Biochemist: The target is a DUF4352 domain-containing protein from unclassified Synechococcaceae.

Target sequence: MIDVTGDRSDYEILQSQVERLFPSQSCLKLTVRMTNGKFFPINFWADSFRLTLGADTLAPSNALNQIVDANSTQTGEVAFTIPNAPANGSLRIRMGDIEGELTLQIC

Starting minibinder: VATARVPLALGDDDDGDSLERYRELTDDELTKKIRYAYEAWQRLIELRRSVTGDVDDDEWRDLDEFYQFLKRMLRALLDILRAARRRRRAR

The two are predicted to dock like this:
């Protein structure tokens, strides 16, 4: 099916990995692909991402900062420092005042 | 590990939370963010100047919204960087 609105811009979470850092903390690493279907370049920043675990909202621990050219795709890593406990999280992705949300299961 | 898609939406960033994030950055991180935003902004200016009449109104609105967002972000980042540099020079 072809989307006749023509907007093929999105973020795709390709992979998630959890690496233990300390007895109480791990690193959640997301491999993110940003597809820019606009006719102009758009920034691809870790700063657009937030992870909510229970009552806590976390900012990324890394400094991803790229420009994705018109009609192009780029892959980057977004990382969070999280507790060592299974949880469901909510990943929020925001550019300006528009927001997308995704539920992540963290084992 | 599951693959999921989140649509990219562009809009004006009037959330004060984004300014607070930038105050926590080091001078080097601020400088890099300014450079990337400035580069994107300059590309938008050139594109805006060079595009002739085949772009629909919704696409122009998207470009204009992102252009205004980058302009406001650049202003805010520069103000924060200048304030941080003044604080370090003060005794």
């Amino acid at each position: 099916m072809i989307d006749v609105t023509g907007d093929r811009s999105d973020y795709e979470i390709l992979q998630s990995q959890v690496e233990r850092l300390f007895p109480s903390q791990s690193c959640l690493k997301l491999t993110v692909r940003m597809t820019n279907g606009k006719f102009f370049p758009i920034n691809f920043w870790a700063d657009s991402f937030r992870l909510t675990l229970g009552a806590d909202t976390l900012a990324p621990s890394n400094a991803l900062n790229q420009i994705v050219d018109a009609n192009s795709t780029q892959t980057g890593e977004v990382a969070f420092t999280i507790p060592n406990a299974p949880a469901n999280g909510s990943l929020r992705i925001r550019m300006g005042d528009i927001e997308g949300e995704l539920t992540l299961q963290i084992c | 590990v599951a693959t999921a898609r989140v649509p990219l939406a562009l809009g004006d960033d009037d959330d004060g939370d984004s300014l607070e994030r930038y105050r926590e950055l080091t001078d080097d991180e601020l400088t890099k963010k300014i450079r990337y935003a400035y580069e994107a902004w300059q590309r938008l200016i050139e594109l805006r100047r060079s595009v002739t009449g085949d772009v629909d109104d919704d696409e122009w609105r998207d470009l204009d919204e992102f252009y205004q967002f980058l302009k406001r972000m650049l202003r805010a980042l520069l103000d924060i960087l200048r304030a941080a540099r003044r604080r370090r020079r003060a005794r």

Structural biologist: All structures and binding outcomes here are computed predictions, not measurements.

Biochemist: The first step makes R21Q in the binder's helix 1 and L44A in helix 2. What happens?

Structural biologist: Predicted binding is reduced. The mutations remove a positive charge and shrink a hydrophobic side chain, but neither this variant nor the starting design docks in a reliable position, so contacts cannot explain the difference.

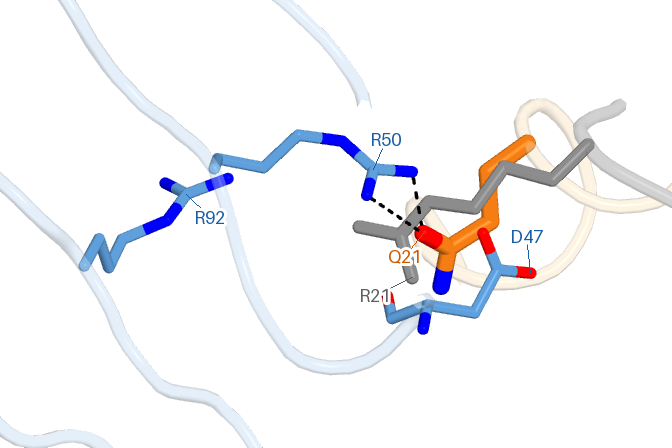
The binder's R21Q near target D47, R50 and R92, with the old side chain gray, the new one orange and target residues blue. The close-ups each come from a single predicted structure, whose polar contacts are dashed; some don't hold up in repeat predictions, and the text doesn't count them.

Biochemist: What about Y22T, E39I and L63I, one in each of the first three helices?

Structural biologist: They are predicted to impair binding. All introduce beta-branched residues, which tend to suit helices less well, but with the docking still uncertain, that is only a possible reason.

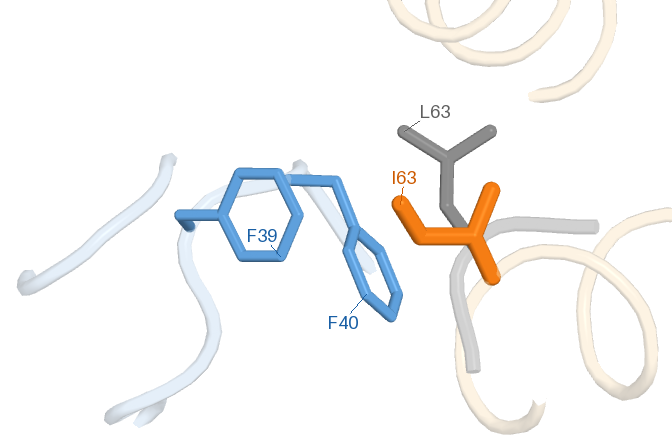
The binder's L63I with target F39 and F40.

Biochemist: And R5L in the N-terminal loop, with F66I in helix 3?

Structural biologist: Predicted affinity is lower. There is again no trustworthy interface to interpret, and the two effects cannot be separated. The starting design remains the current lead.

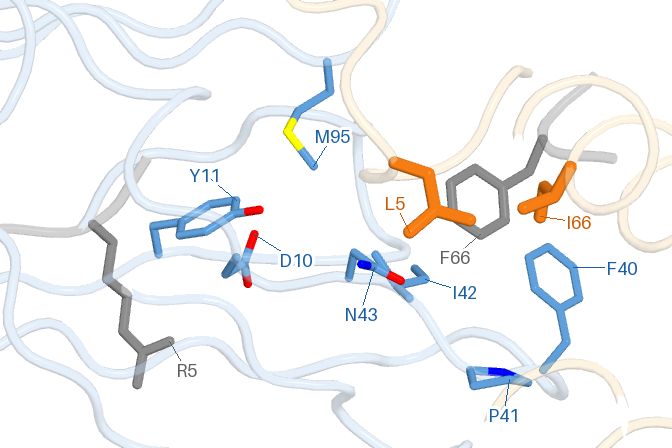
The binder's F66I and R5L, with target residues including Y11, F40, I42 and N43.

Biochemist: The next step pairs E24R in helix 1 with Y36I in helix 2.

Structural biologist: Predicted binding is improved, and a defined docking position emerges. The binder's I36 rests against target N65 and I67, while R24 makes no lasting contact. A compact hydrophobic side chain may fit beside I67 better than tyrosine, though the charge reversal could also help indirectly. Both mutations enter the current lead.

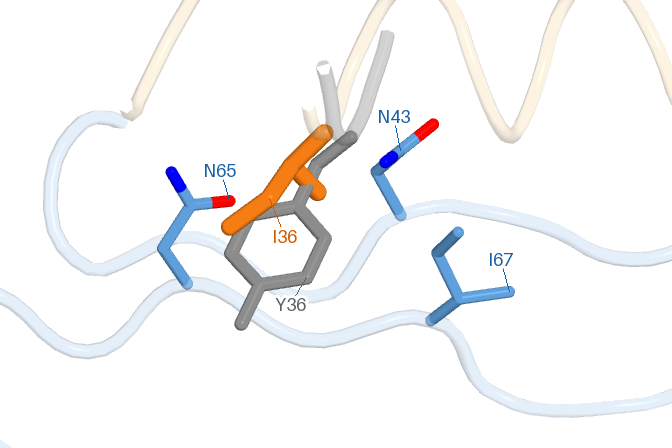
The binder's Y36I with target N43, N65 and I67.

Biochemist: What does D12E do in helix 1?

Structural biologist: It leaves predicted binding essentially unchanged. The binder's D12 only grazes target G96, whereas E12 forms a backbone-to-backbone hydrogen bond with target D97, a bond that needs no particular side chain. The binder's V1 also meets target L14. These contacts bring no clear gain, and D12 stays.

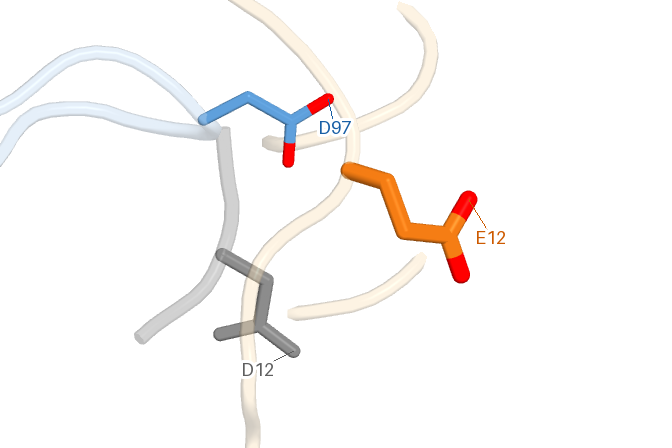
The binder's D12E near target D97, with the old binder overlaid on the new pose.

Biochemist: How about A40L in helix 2?

Structural biologist: That is predicted to strengthen binding. Alanine reaches only target I67, while leucine keeps that contact and extends to P41, I42 and N43. The larger side chain probably fills space over a mostly nonpolar patch and shields it from water. L40 is carried forward.

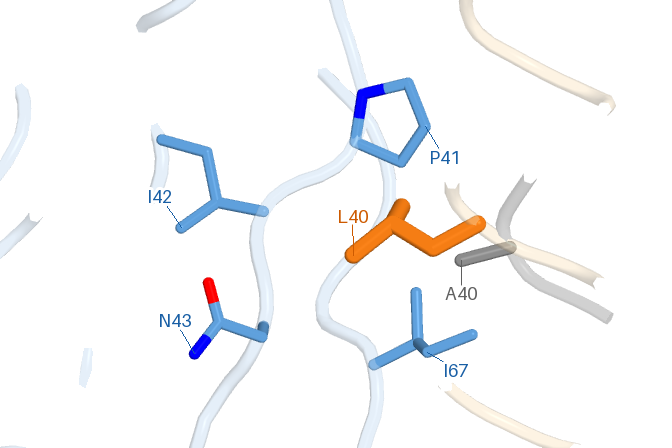
The binder's A40L with target P41, I42, N43 and I67.

Biochemist: Then E59F, in helix 3?

Structural biologist: It is predicted to weaken binding. Both glutamate and phenylalanine lie against target F39, but in the variant the binder's V55 and L63 lose touch with F39, and its L44 leaves target P41. Pairing aromatic rings sounds attractive, yet the bulky newcomer seems to disrupt its neighbors' packing. E59 stays.

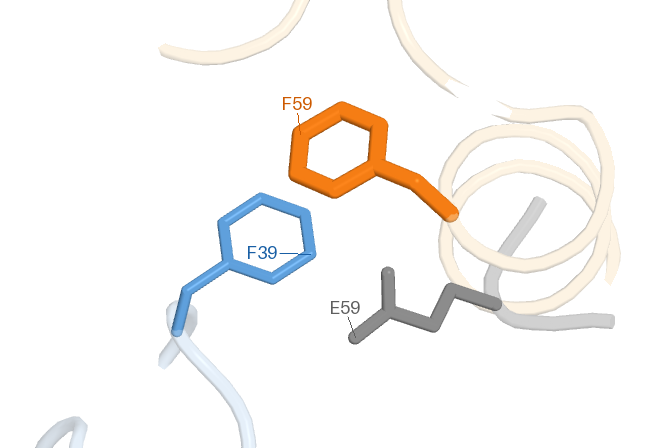
The binder's E59F with target F39.

Biochemist: What comes of S18H in helix 1?

Structural biologist: Predicted affinity is about the same. Serine and histidine each hydrogen-bond to target R50, so one polar partner apparently substitutes for another. The current lead keeps S18.

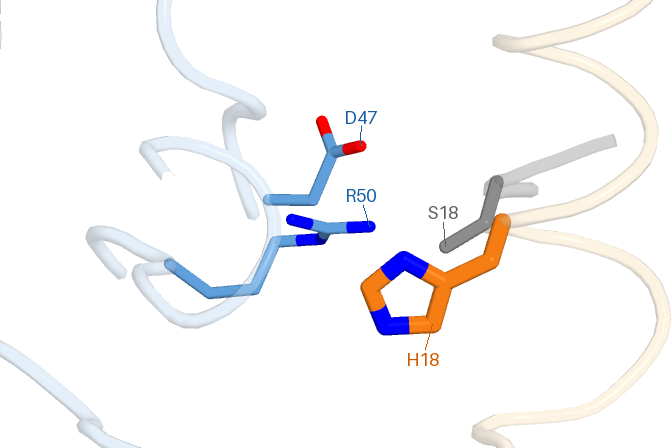
The binder's S18H with target D47 and R50.

Biochemist: Now V6A in the N-terminal loop, together with R21F in helix 1.

Structural biologist: Predicted affinity is higher. The binder's R21 forms a salt bridge with target D47, hydrogen-bonds to the backbone of P60 and N62, and leans on P60. F21 instead lies against target D47 and A59. The binder repositions, also giving up the salt bridge from its D17 and the hydrogen bond from its S18, both to target R50.

Exposed polar bonds compete with water, so burying a ring may be worth more. Position 6 stays clear of the target with either side chain, which points toward R21F without proving it responsible. Both mutations are kept.

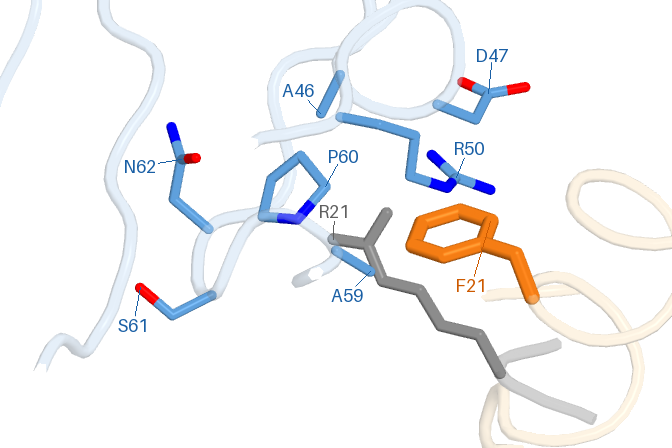
The binder's R21F, with target residues including D47, A59, P60 and N62.

Biochemist: What about A9T in the N-terminal loop?

Structural biologist: Predicted binding is unchanged. The binder's A9 just brushes target G96 and D97, and T9 has no persistent partner, so little seems to be at stake. A9 remains.

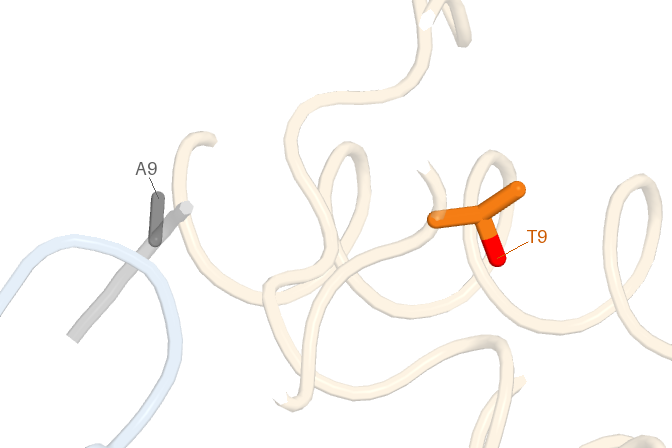
The binder's A9T, with the old binder overlaid on the new pose and no target residue near enough to draw.

Biochemist: And L8V, next door?

Structural biologist: It is predicted to be tolerated. The binder settles differently, exchanging leucine's faint contacts with target G96, D97 and I98 for valine's faint contact with E99. Neither looks like an anchor, and the current lead retains L8.

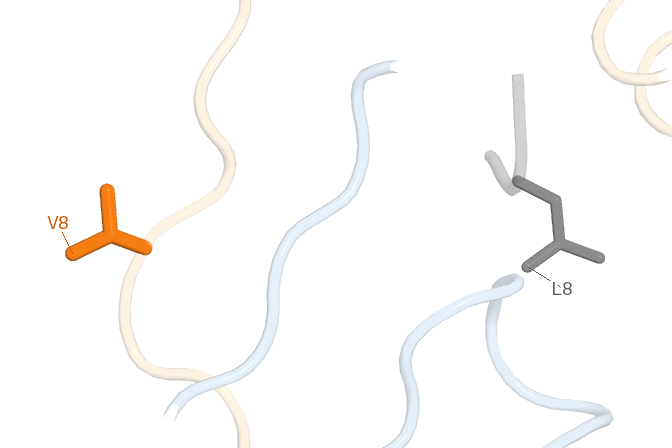
The binder's L8V, with the old binder overlaid on the new pose and no target residue within drawing range.

Biochemist: The next step combines Y22F in helix 1, K33N in helix 2 and F66Y in helix 3.

Structural biologist: Predicted binding is greatly improved. Without its hydroxyl, binder position 22 loses a hydrogen bond to target D47, but the ring stays against D47 and now reaches W45. K33N trades a salt bridge with D47 for close contact with target N65, including hydrogen bonds, with the backbone taking part. Y66 preserves the phenylalanine's packing against target F40 and I42, and its contact with N43 becomes a hydrogen bond to that residue's backbone.

Elsewhere, the binder's F21 gains target A46, and its F69 meets target W45 as its A37 loses that contact. Aromatic packing around W45 and well-placed neutral hydrogen bonds plausibly work together, but no single mutation can take the credit. All three join the current lead.

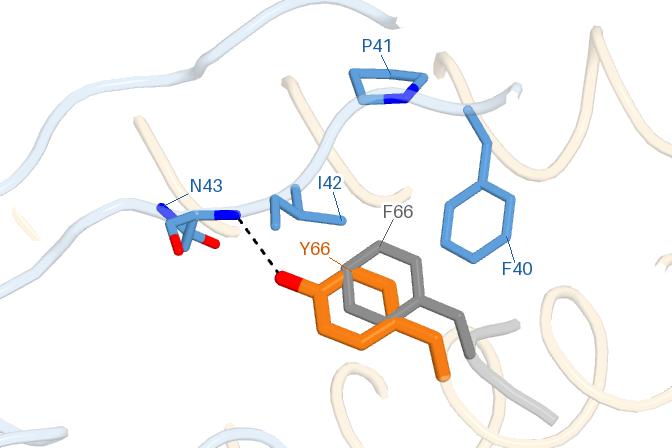
The binder's F66Y with target F40, P41, I42 and N43.

Biochemist: What does Y38E do in helix 2?

Structural biologist: It is predicted to be severely damaging, and the binder no longer docks reliably. Its Y38 has no regular contact with the target, so the interface does not explain this. The ring may support the binder's own fold, a role a charged glutamate would fill poorly. Y38 stays.

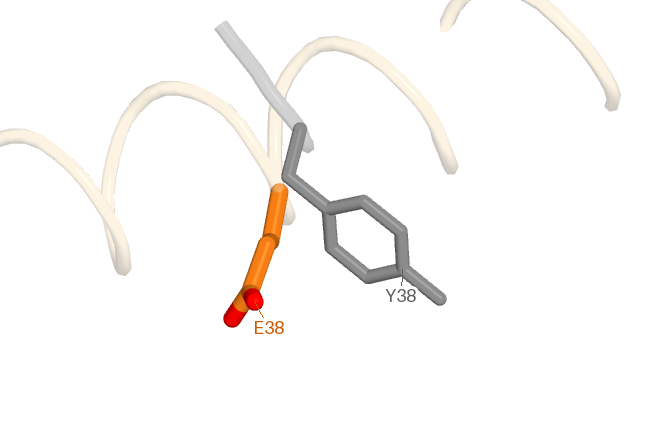
The binder's Y38E, with the variant overlaid on the earlier design's pose and no target residue close enough to show.

Biochemist: How about P7Y in the N-terminal loop, with L47A in helix 2?

Structural biologist: The pair is predicted to impair binding. The binder's L47 sits against target F39 and F40, whereas alanine only skims F40. Y7 adds a glancing contact with target E99 where proline has none. As the binder moves, its V51 and F69 pick up target F39 and G96, respectively, but its L8 leaves E99 and its N33 loses the backbone hydrogen bond to N65. Poorer coverage of the target's phenylalanines is a likely cause, though P7Y may contribute. Neither is kept.

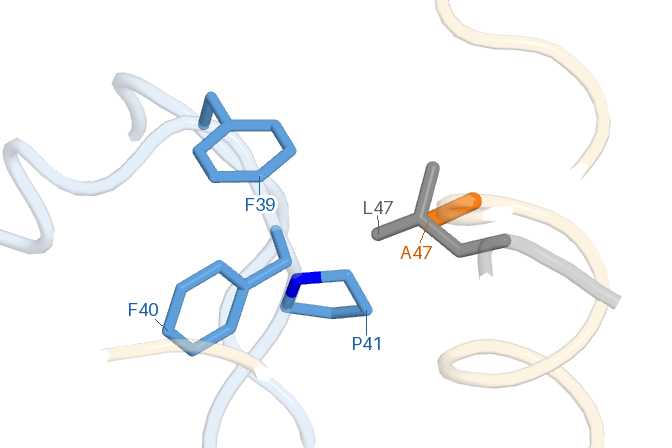
The binder's L47A with target F39, F40 and P41.

Biochemist: And the loop mutations L8R and L25M?

Structural biologist: Predicted affinity is lower. In the current lead, L8 rests on target E99, and arginine fails to hold that contact despite its complementary charge. At binder position 25, leucine and methionine both merely graze target A63. The binder also shifts, losing the contact of its E29 with A63 and the backbone hydrogen bond from its N33 to N65. That loosening may explain the result, but either mutation could cause it. Both leucines stay.

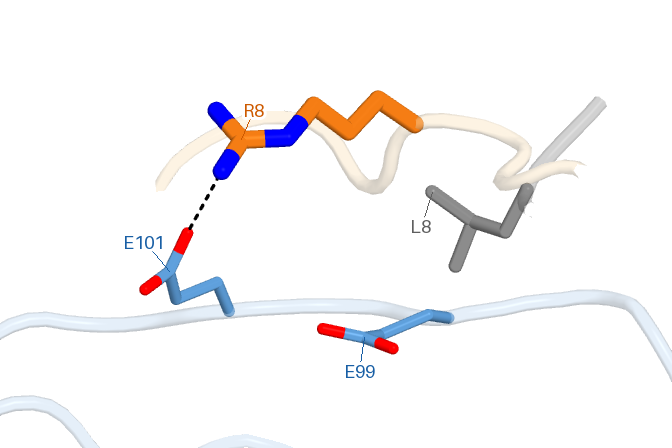
The binder's L8R near target E99 and E101, with the old binder overlaid on the new pose.

Biochemist: What about S18H on this lead, along with R91Q at the C-terminus?

Structural biologist: Predicted binding shows no real change. The binder's S18 lightly touches target D47 and R50, while H18 makes a backbone hydrogen bond with R50 in an altered docking position. Residue 91 stays off the target either way. As before, histidine offers no evident advantage, and the current lead stands.

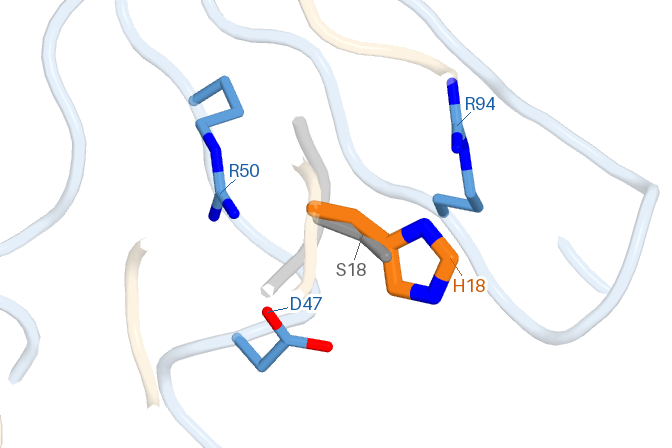
The binder's S18H with target D47, R50 and R94.

Biochemist: Which design comes out best overall?

Structural biologist: The one carrying V6A, R21F, Y22F, E24R, K33N, Y36I, A40L and F66Y. Its predicted binding is far better than the starting design's, and its interface is modelled with confidence.

Final sequence: VATARAPLALGDDDDGDSLEFFRRLTDDELTKNIRIAYELWQRLIELRRSVTGDVDDDEWRDLDEYYQFLKRMLRALLDILRAARRRRRAR

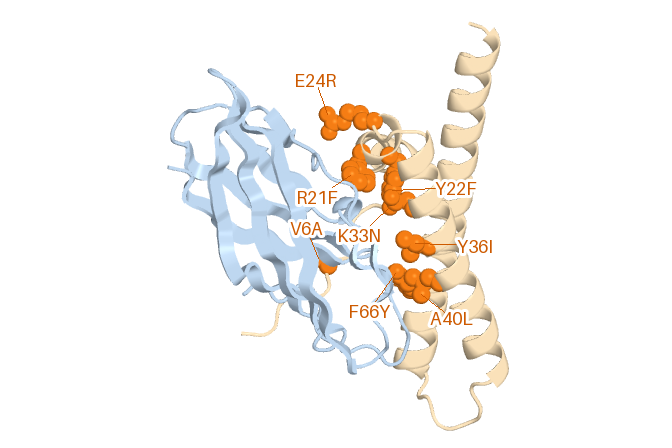
The whole final complex, with the target pale blue, the binder pale orange and side chains that differ from the start as orange spheres.

Biochemist: So what does this target want from a binder?

Structural biologist: The predictions favor broad hydrophobic coverage. The binder's L44, L47, V55 and L63 surround the target's F39–P41 stretch, while I36 and a leucine-sized residue at 40 cover target I67. Aromatic residues suit binder positions 21, against target A46, D47, A59 and P60, and 22, which joins F69 and M73 around target W45.

They also favor neutral hydrogen bonders within that packing: the binder's N33 with target N65, and its Y66 with the backbone of target N43. Salt bridges link binder R43 to target D69 and binder D62 to target K38, though neither is tested separately.

The predictions argue against an aromatic ring at binder position 59, replacing Y38 with an acid and, less certainly, shrinking L47. Salt bridges to target D47 appear dispensable, and modest swaps at binder positions 8, 9, 12 and 18 offer little predicted gain.